Target, the type IV pilin PilA from Enterobacteriaceae: MGIIAILSAIGIPAYENYLRKAALTDLLQTFVPYRTAIELCALDHGGLTPCDGGSNGIPSPTTTRYLSAMSVAKGVVTLTGQESLNGLGVTLTPTWDNAEGVTGWQRVCTITGNSALQQACEDVFRVK

Starting binder, a 112-residue nanobody (VHH): EVQLVESGGGLVQAGGSLRLSCVASGITISDHVMAWYRQPPGNERDWVATIIDDSTTYADSVKGRFTVSRDNAKNTLYLQMNSLEPEDTATYYCWDGGVLIWGQGTLVTVSS

This is the structural model for those sequences.
């Protein structure tokens, strides 16, 4: 019946977008302890070069329901999504200032052929 | 066209050794963060080791037994696994953190 089909077509995209943003928020919360640890590592060492995952107070890489792989390399955090975030990559790069330390973070969201997920990632990961 | 292919898995007795290889094609891995993950049967994928330039880090469960290394001339990542235990039984996956791709995995079975 056309009424049921119309309601399904409207409701399913909105629900999928909600689920994407919820999963991205969970991914962002996973990132937060690494952000804090990296900022402290960089202050402690006067730079980002030694600030790798599993060293200098930075937690080891982890996996979660929505995170299949990650790394911290010289302060740069890389996250690979899974489940509803399948195919998503997020790269978070600290901005280093010799006088001020880490002053901000730049985000790059990478996915092929899914502009809705790209936009949702950019919306959720608004780091400064 | 860009891919990572793991090899070197198999059946080995406890206390034995294996070396896994991950050959990259379509990309150059020399500047990339590379890592090994493993998925034990019926369990979640777990981090094993990461290499960044010449720096390596390891999960506590494998420290002192496993060594990750890279041969940039062969565009290949290695995992040397010594003193293998039945708990090391898993499918081992290579991950490239520069382009965010996975290999297909190679099965390691450690018998008691």
């Amino acid at each position: 019946m056309g009424i049921i089909a119309i309601l399904s077509a409207i409701g399913i995209p909105a629900y999928e977008n909600y689920l994407r943003k919820a999963a991205l928020t969970d991914l962002l919360q996973t990132f937060v302890p690494y952000r804090t640890a990296i900022e402290l590592c960089a202050l402690d060492h006067g730079g980002l070069t030694p600030c790798d995952g599993g060293s200098n107070g930075i937690p080891s890489p982890t996996t979660t329901r929505y995170l299949s792989a990650m790394s911290v390399a010289k302060g740069v955090v890389t996250l690979t999504g899974q489940e509803s975030l399948n195919g998503l990559g997020v790269t978070l790069t600290p901005t280093w200032d010799n006088a001020e330390g880490v002053t901000g973070w730049q985000r790059v969201c990478t996915i092929t052929g899914n502009s809705a997920l790209q936009q949702a990632c950019e919306d959720v990961f608004r780091v400064k | 066209e860009v891919q990572l292919v793991e090899s070197g898995g198999g059946l080995v007795q406890a206390g034995g050794s294996l070396r896994l290889s991950c050959v990259a094609s379509g990309i150059t891995i020399s500047d990339h963060v590379m890592a090994w993950y493993r998925q034990p049967p019926g369990n979640e994928r777990d981090w094993v080791a990461t290499i960044i330039d010449d720096s390596t880090t390891y999960a506590d469960s494998v420290k002192g037994r496993f060594t990750v290394s890279r041969d940039n001339a062969k565009n290949t990542l290695y995992l040397q696994m010594n003193s293998l235990e039945p708990e090391d039984t898993a499918t081992y996956y290579c991950w490239d953190g520069g382009v965010l791709i996975w290999g297909q995995g190679t099965l390691v079975t450690v018998s008691s």

The site on PilA spans strand residues Ser68 to Ser71, Ala73, Thr78 to Thr80 and Gly89 to Thr91, with loop residues Asp52 to Ser55, Ser60 to Thr63 and Lys74. The nanobody meets it with both CDR and framework residues. Numbering is sequential along each chain, not by an antibody scheme. All structures and binding effects here come from computation, not measurement. Each step makes one mutation in the working design, the best binder up to that point.

Step 1 is V33I, in CDR1, where the binder's Val33 rests against the target's Ser71. For the binder carrying it, predicted association is strongly disfavored relative to the working design. No reliable bound structure emerges. Isoleucine adds just one carbon, which suggests there is little spare room here.

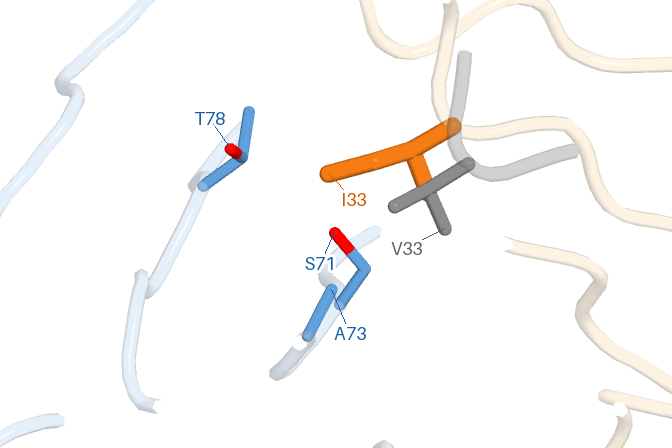
V33I near Ser71, Ala73 and Thr78 of the target, with the old side chain gray, the new one orange and target residues blue. Each close-up shows one of several predicted models, with close polar atoms joined by dashes; the text goes by what most predictions agree on, which may be fewer bonds.

Step 2, V33M, replaces the same valine on the target's Ser71 with a longer, unbranched side chain. The variant's predicted affinity comes out far behind the working design's. Its placement is uncertain, and flexibility apparently does not make up for extra length.

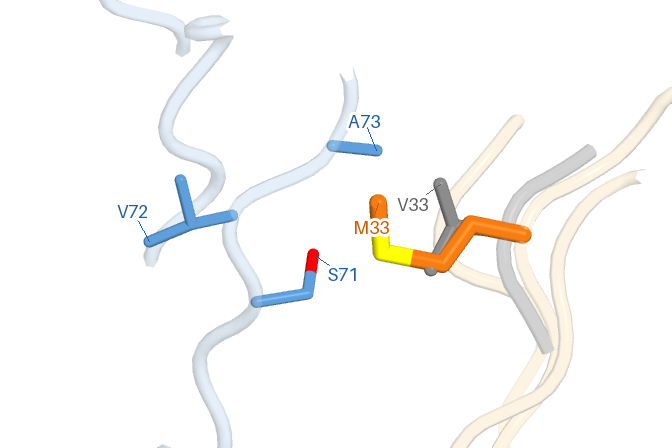
V33M beside the target's Ser71, Val72 and Ala73.

Step 3 is W95S, in CDR3. The binder's Trp95 lies across the target's Ala69, Met70 and Ser71 and hydrogen-bonds to its Thr80. Per the model, binding moves sharply downward, and no dependable complex forms. Serine is probably much too small to cover this stretch of strand.

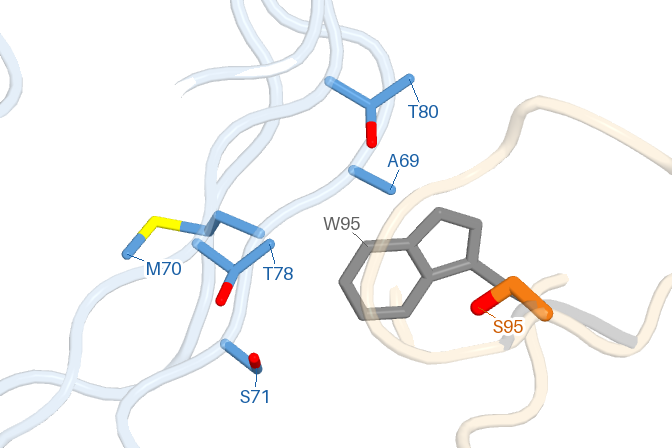
W95S laid onto the earlier design's pose, with the target's Ala69 to Ser71, Thr78 and Thr80.

Step 4 is T50W, in CDR2, where the binder's Thr50 only grazes the target's Pro61. Predicted association is heavily disfavored relative to the working design. The variant cannot be placed with confidence. A light contact need not mean an empty pocket, and the large indole may simply not fit.

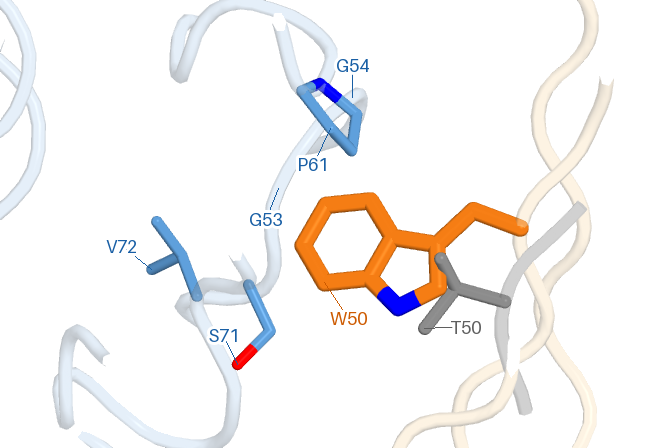
T50W among the target's Gly53, Gly54, Pro61, Ser71 and Val72.

Step 5, W95V, puts a small hydrophobic residue in place of the tryptophan that covers the target's Ala69 to Ser71 and bonds to Thr80. Computed affinity falls well behind the working design's, with no trustworthy binding mode. Hydrophobicity alone seems insufficient, as valine has neither the indole's breadth nor its NH.

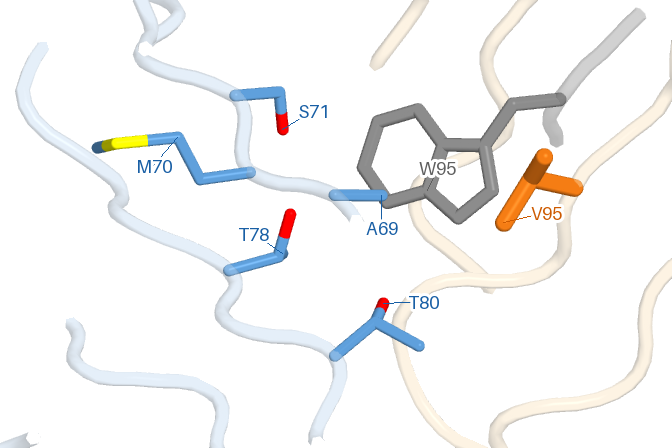
W95V near the target's Ala69 to Ser71, Thr78 and Thr80.

Step 6, W95F, exchanges that tryptophan, with the same strand contacts, for another aromatic residue. Modelled binding drops steeply, and the docking is unresolved. Phenylalanine is flat but smaller and cannot donate a hydrogen bond to the target's Thr80; either shortfall could matter.

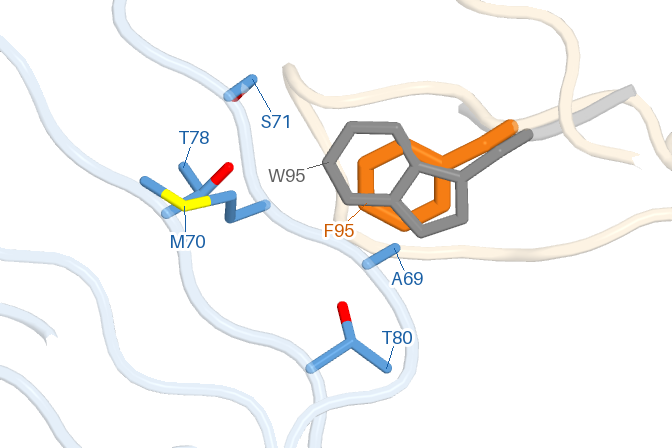
W95F with the target's Ala69 to Ser71, Thr78 and Thr80.

Step 7 is D53N, in CDR2, where the binder's Asp53 forms a salt bridge with the target's Lys74. The variant's predicted association is disfavored relative to the working design, and its position on PilA is uncertain. Asparagine keeps the shape but loses the charge, so the ion pair probably contributes.

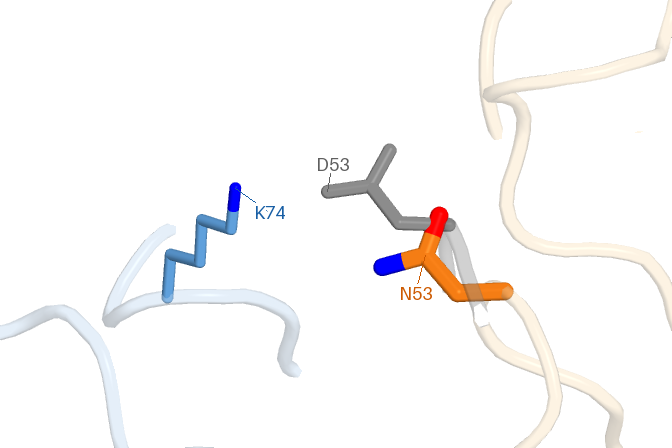
D53N next to the target's Lys74.

Step 8, W95Q, substitutes a polar amide for the indole that spans the target's Ala69 to Ser71 and bonds to Thr80. Predicted affinity comes out far behind, without a credible bound arrangement. Glutamine can donate a hydrogen bond, but presumably that is of little use without the broad, rigid ring.

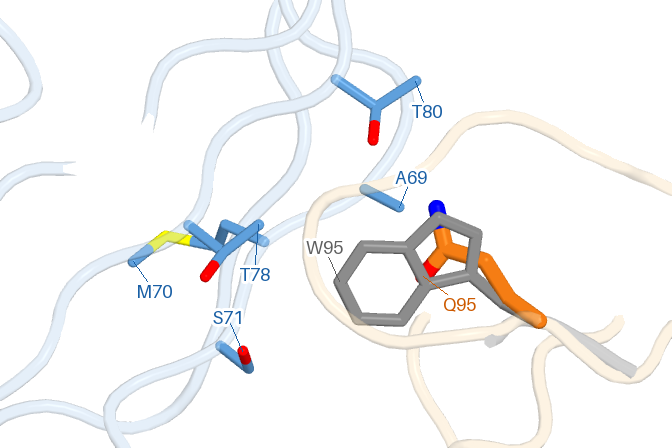
W95Q laid onto the earlier design's pose, with the target's Ala69 to Ser71, Thr78 and Thr80.

Step 9 is G97A, in CDR3, where the binder's Gly97 just brushes the target's Thr78. Per the model, binding moves upward, and G97A enters the working design. Ala97 now packs against Thr78, while the binder's Leu100 loses its close contact with that residue. The added methyl likely fills a small gap and may also stiffen the loop.

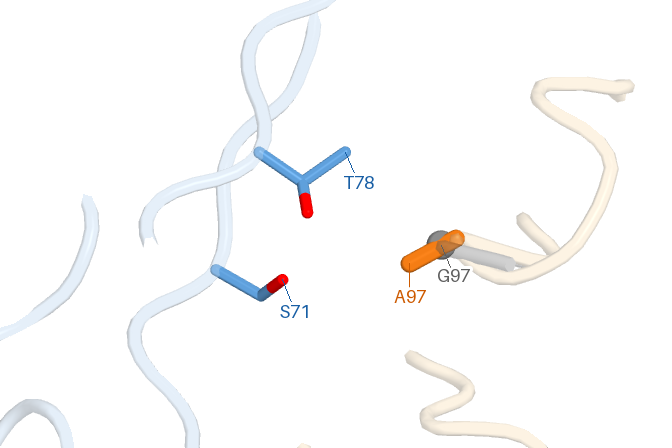
G97A beside the target's Ser71 and Thr78.

Step 10 is L100N, also in CDR3. The binder's Leu100 now has only faint contact with the target's Thr78, Thr80, Gly89 and Thr110. Predicted association is disfavored relative to the working design. Asn100 packs against Thr80 and hydrogen-bonds to it, but the binder's Ala97 no longer packs against Thr78. One new bond apparently does not repay the lost nonpolar contact.

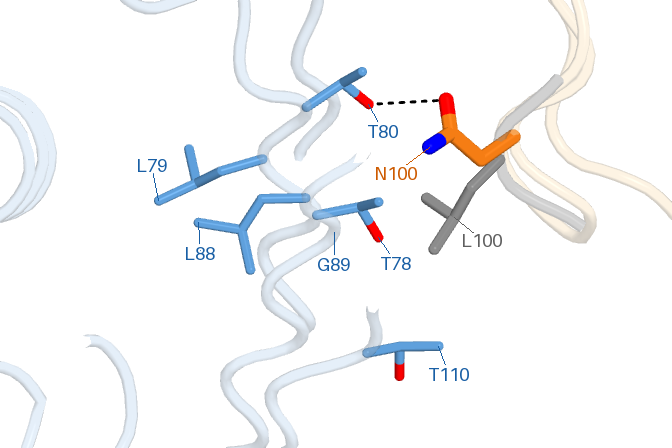
L100N near the target's Thr78 to Thr80, Leu88, Gly89 and Thr110.

Step 11, L100H, replaces the same leucine, loosely set near the target's Thr78, Thr80, Gly89 and Thr110. The variant's computed affinity comes out ahead, and L100H joins G97A in the working design. His100 hydrogen-bonds to the target's Thr80 and Leu79 backbone, and packs against Thr80 and Gly89. Elsewhere, the binder's Val33 gains contact with the target's Ala73, and its Trp102 gains a hydrogen bond to the target's Ser68. The imidazole probably suits these strands because it offers a flat face and two polar nitrogens together.

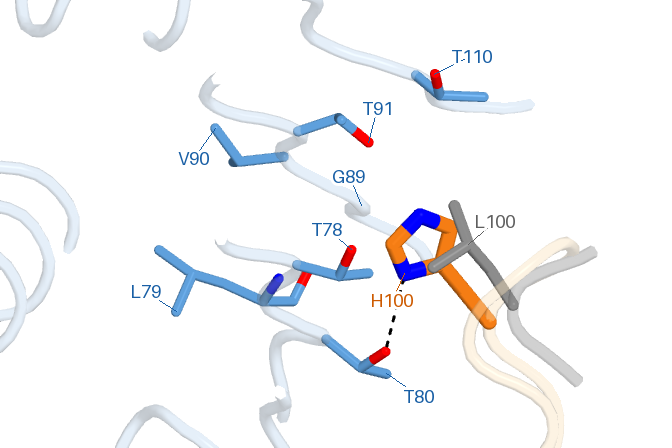
L100H with the target's Thr78 to Thr80, Gly89 to Thr91 and Thr110.

Step 12 is V33T, with the binder's Val33 now resting on the target's Ala73. Modelled binding moves neither up nor down to any real extent, so valine stays. Thr33 keeps the Ala73 contact. Threonine is nearly valine's shape, which suggests that size matters more here than polarity.

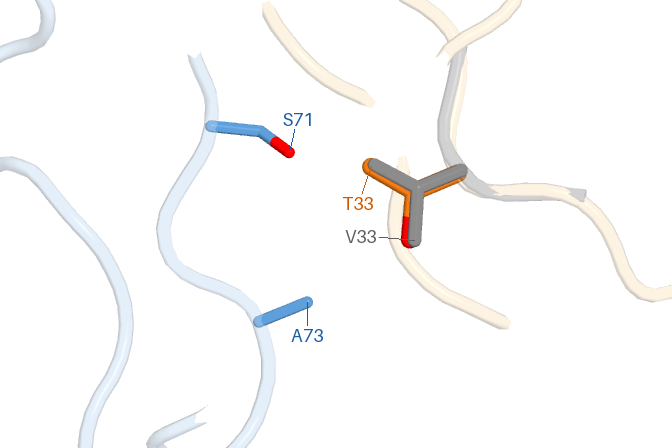
V33T beside the target's Ser71 and Ala73.

Step 13 is I52V, in CDR2, where the binder's Ile52 lies against the target's Asp52 and Ala73. Predicted association is about on par with the working design, which keeps isoleucine. Val52 touches the target's Ala73 and Lys74 instead, seemingly trading one modest contact for another.

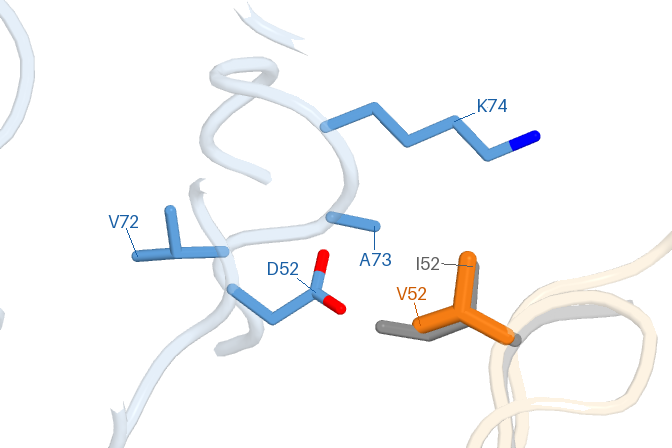
I52V near the target's Asp52, Val72, Ala73 and Lys74.

Step 14, I52H, puts a polar ring in place of that isoleucine on the target's Asp52 and Ala73. Predicted affinity comes out ahead, and I52H is carried forward with G97A and L100H. His52 packs against the target's Asp52, Ala73 and Lys74 and hydrogen-bonds to that aspartate. The likely gain is a polar partner for the carboxylate, which neither isoleucine nor valine can supply.

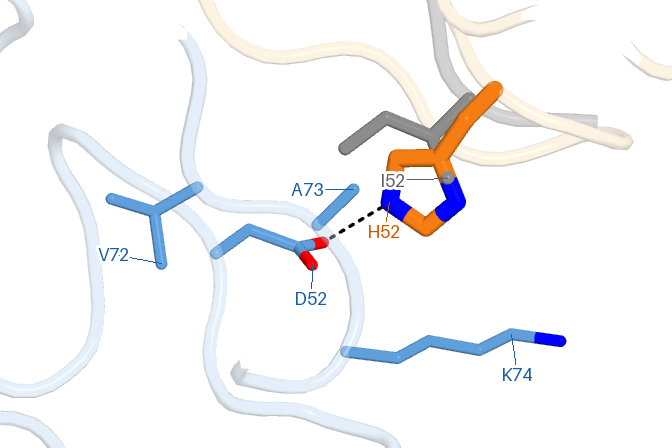
I52H with the target's Asp52, Val72, Ala73 and Lys74.

Step 15 is H100M. The binder's His100 bonds to the target's Leu79 backbone and Thr80, and sits against Thr80 and Gly89. Per the model, binding moves downward, so histidine stays. Met100 packs against the target's Thr78 and Gly89, but both hydrogen bonds disappear, as does the one from the binder's Trp102 to the target's Ser68. Packing alone does not seem to replace them.

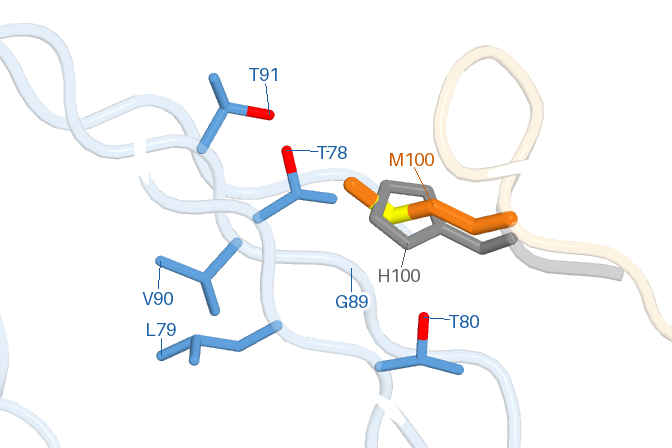
H100M near the target's Thr78 to Thr80 and Gly89 to Thr91.

Step 16 is V33T in the working design that now includes His52, where the binder's Val33 still touches the target's Ala73. Computed association is roughly level with the working design, and valine is retained. Thr33 only skims the target's Ser71 and Ala73. That looser contact has no evident cost, consistent with a position that mainly needs to stay small.

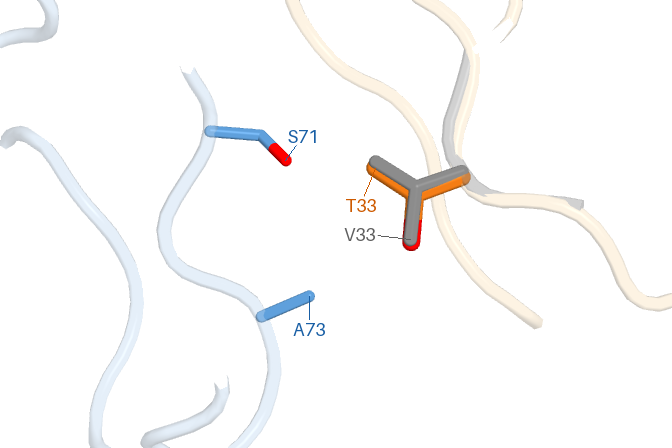
V33T with the target's Ser71 and Ala73.

Step 17 is T57H, in CDR2, where the binder's Thr57 hydrogen-bonds to the backbone of the target's Gly53. Predicted affinity comes out about even, and threonine remains. His57 instead bonds to and packs against the target's Asp52, while the binder's Val33 loses its packing on the target's Ala73. The gains and losses appear to cancel.

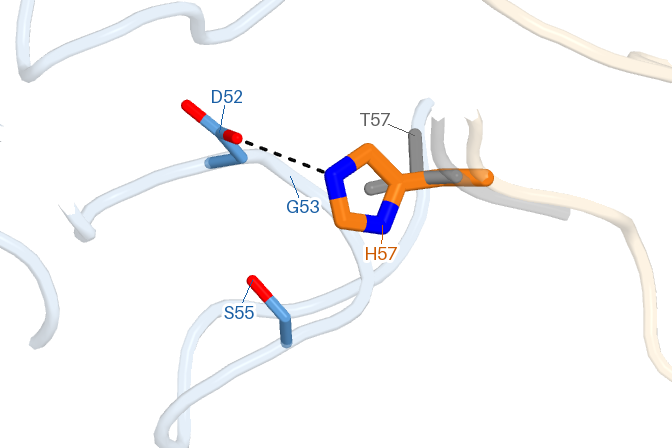
T57H near the target's Asp52, Gly53 and Ser55.

Step 18 is W95Y. The binder's Trp95 now covers the target's Ala69, Met70, Ser71, Thr78 and Thr80, still hydrogen-bonding to Thr80. Modelled binding falls sharply, so tryptophan stays. The nanobody adopts a different pose, with Tyr95 bonding to the target's Arg107, outside the original site. Even an aromatic ring with a donor seems unable to reproduce the indole's shape and bonding geometry.

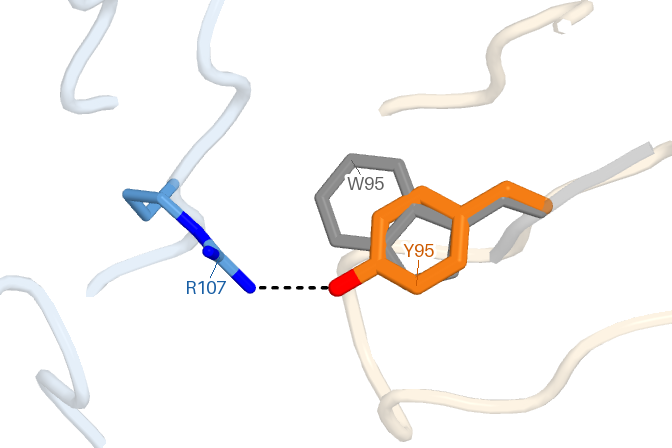
W95Y and the target's Arg107, with the old binder laid onto the new pose.

The best design overall carries I52H/G97A/L100H. It is predicted to bind far better than the starting nanobody, with a confidently modelled interface.

Final sequence: EVQLVESGGGLVQAGGSLRLSCVASGITISDHVMAWYRQPPGNERDWVATIHDDSTTYADSVKGRFTVSRDNAKNTLYLQMNSLEPEDTATYYCWDAGVHIWGQGTLVTVSS

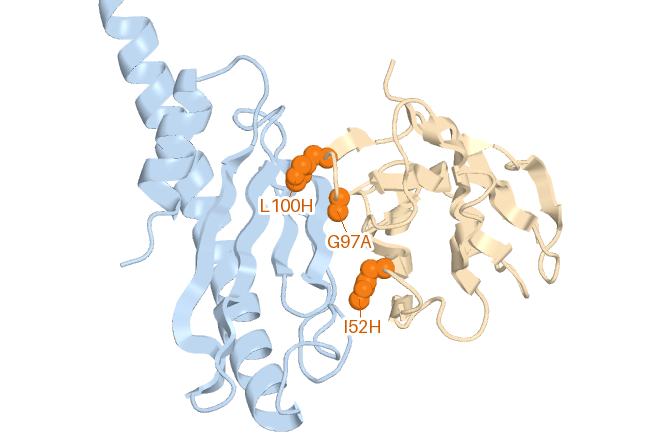
The whole final complex, with the target pale blue, the binder pale orange and side chains that differ from the start as orange spheres.

Against this site, the predictions favor tryptophan at binder position 95, spread over the target's Ala69 to Ser71 and bonded to Thr80. Nearby they favor alanine at 97, against the target's Thr78, and histidine at 100, which combines packing with bonds to the target's Leu79 backbone and Thr80. In CDR2 they favor complementing the target's charged residues, with histidine at 52 for its Asp52 and aspartate at 53 for its Lys74. Position 33 takes a compact valine or threonine, and 57 takes threonine or histidine as a hydrogen-bonding partner for the target's loop.

The binder's framework supplies further contacts, though these positions go untested: Tyr37 meets the target's Thr63, Ala69 and Met70 backbone, the Arg45 backbone bonds to Thr63, Trp47 covers Ser60 and Pro61, and Trp102 meets Ser68 and Ala69. The predictions argue against replacing the binder's Trp95, even with another aromatic, and against extra bulk at 33, tryptophan at 50, loss of the charge at 53, and asparagine or methionine at 100.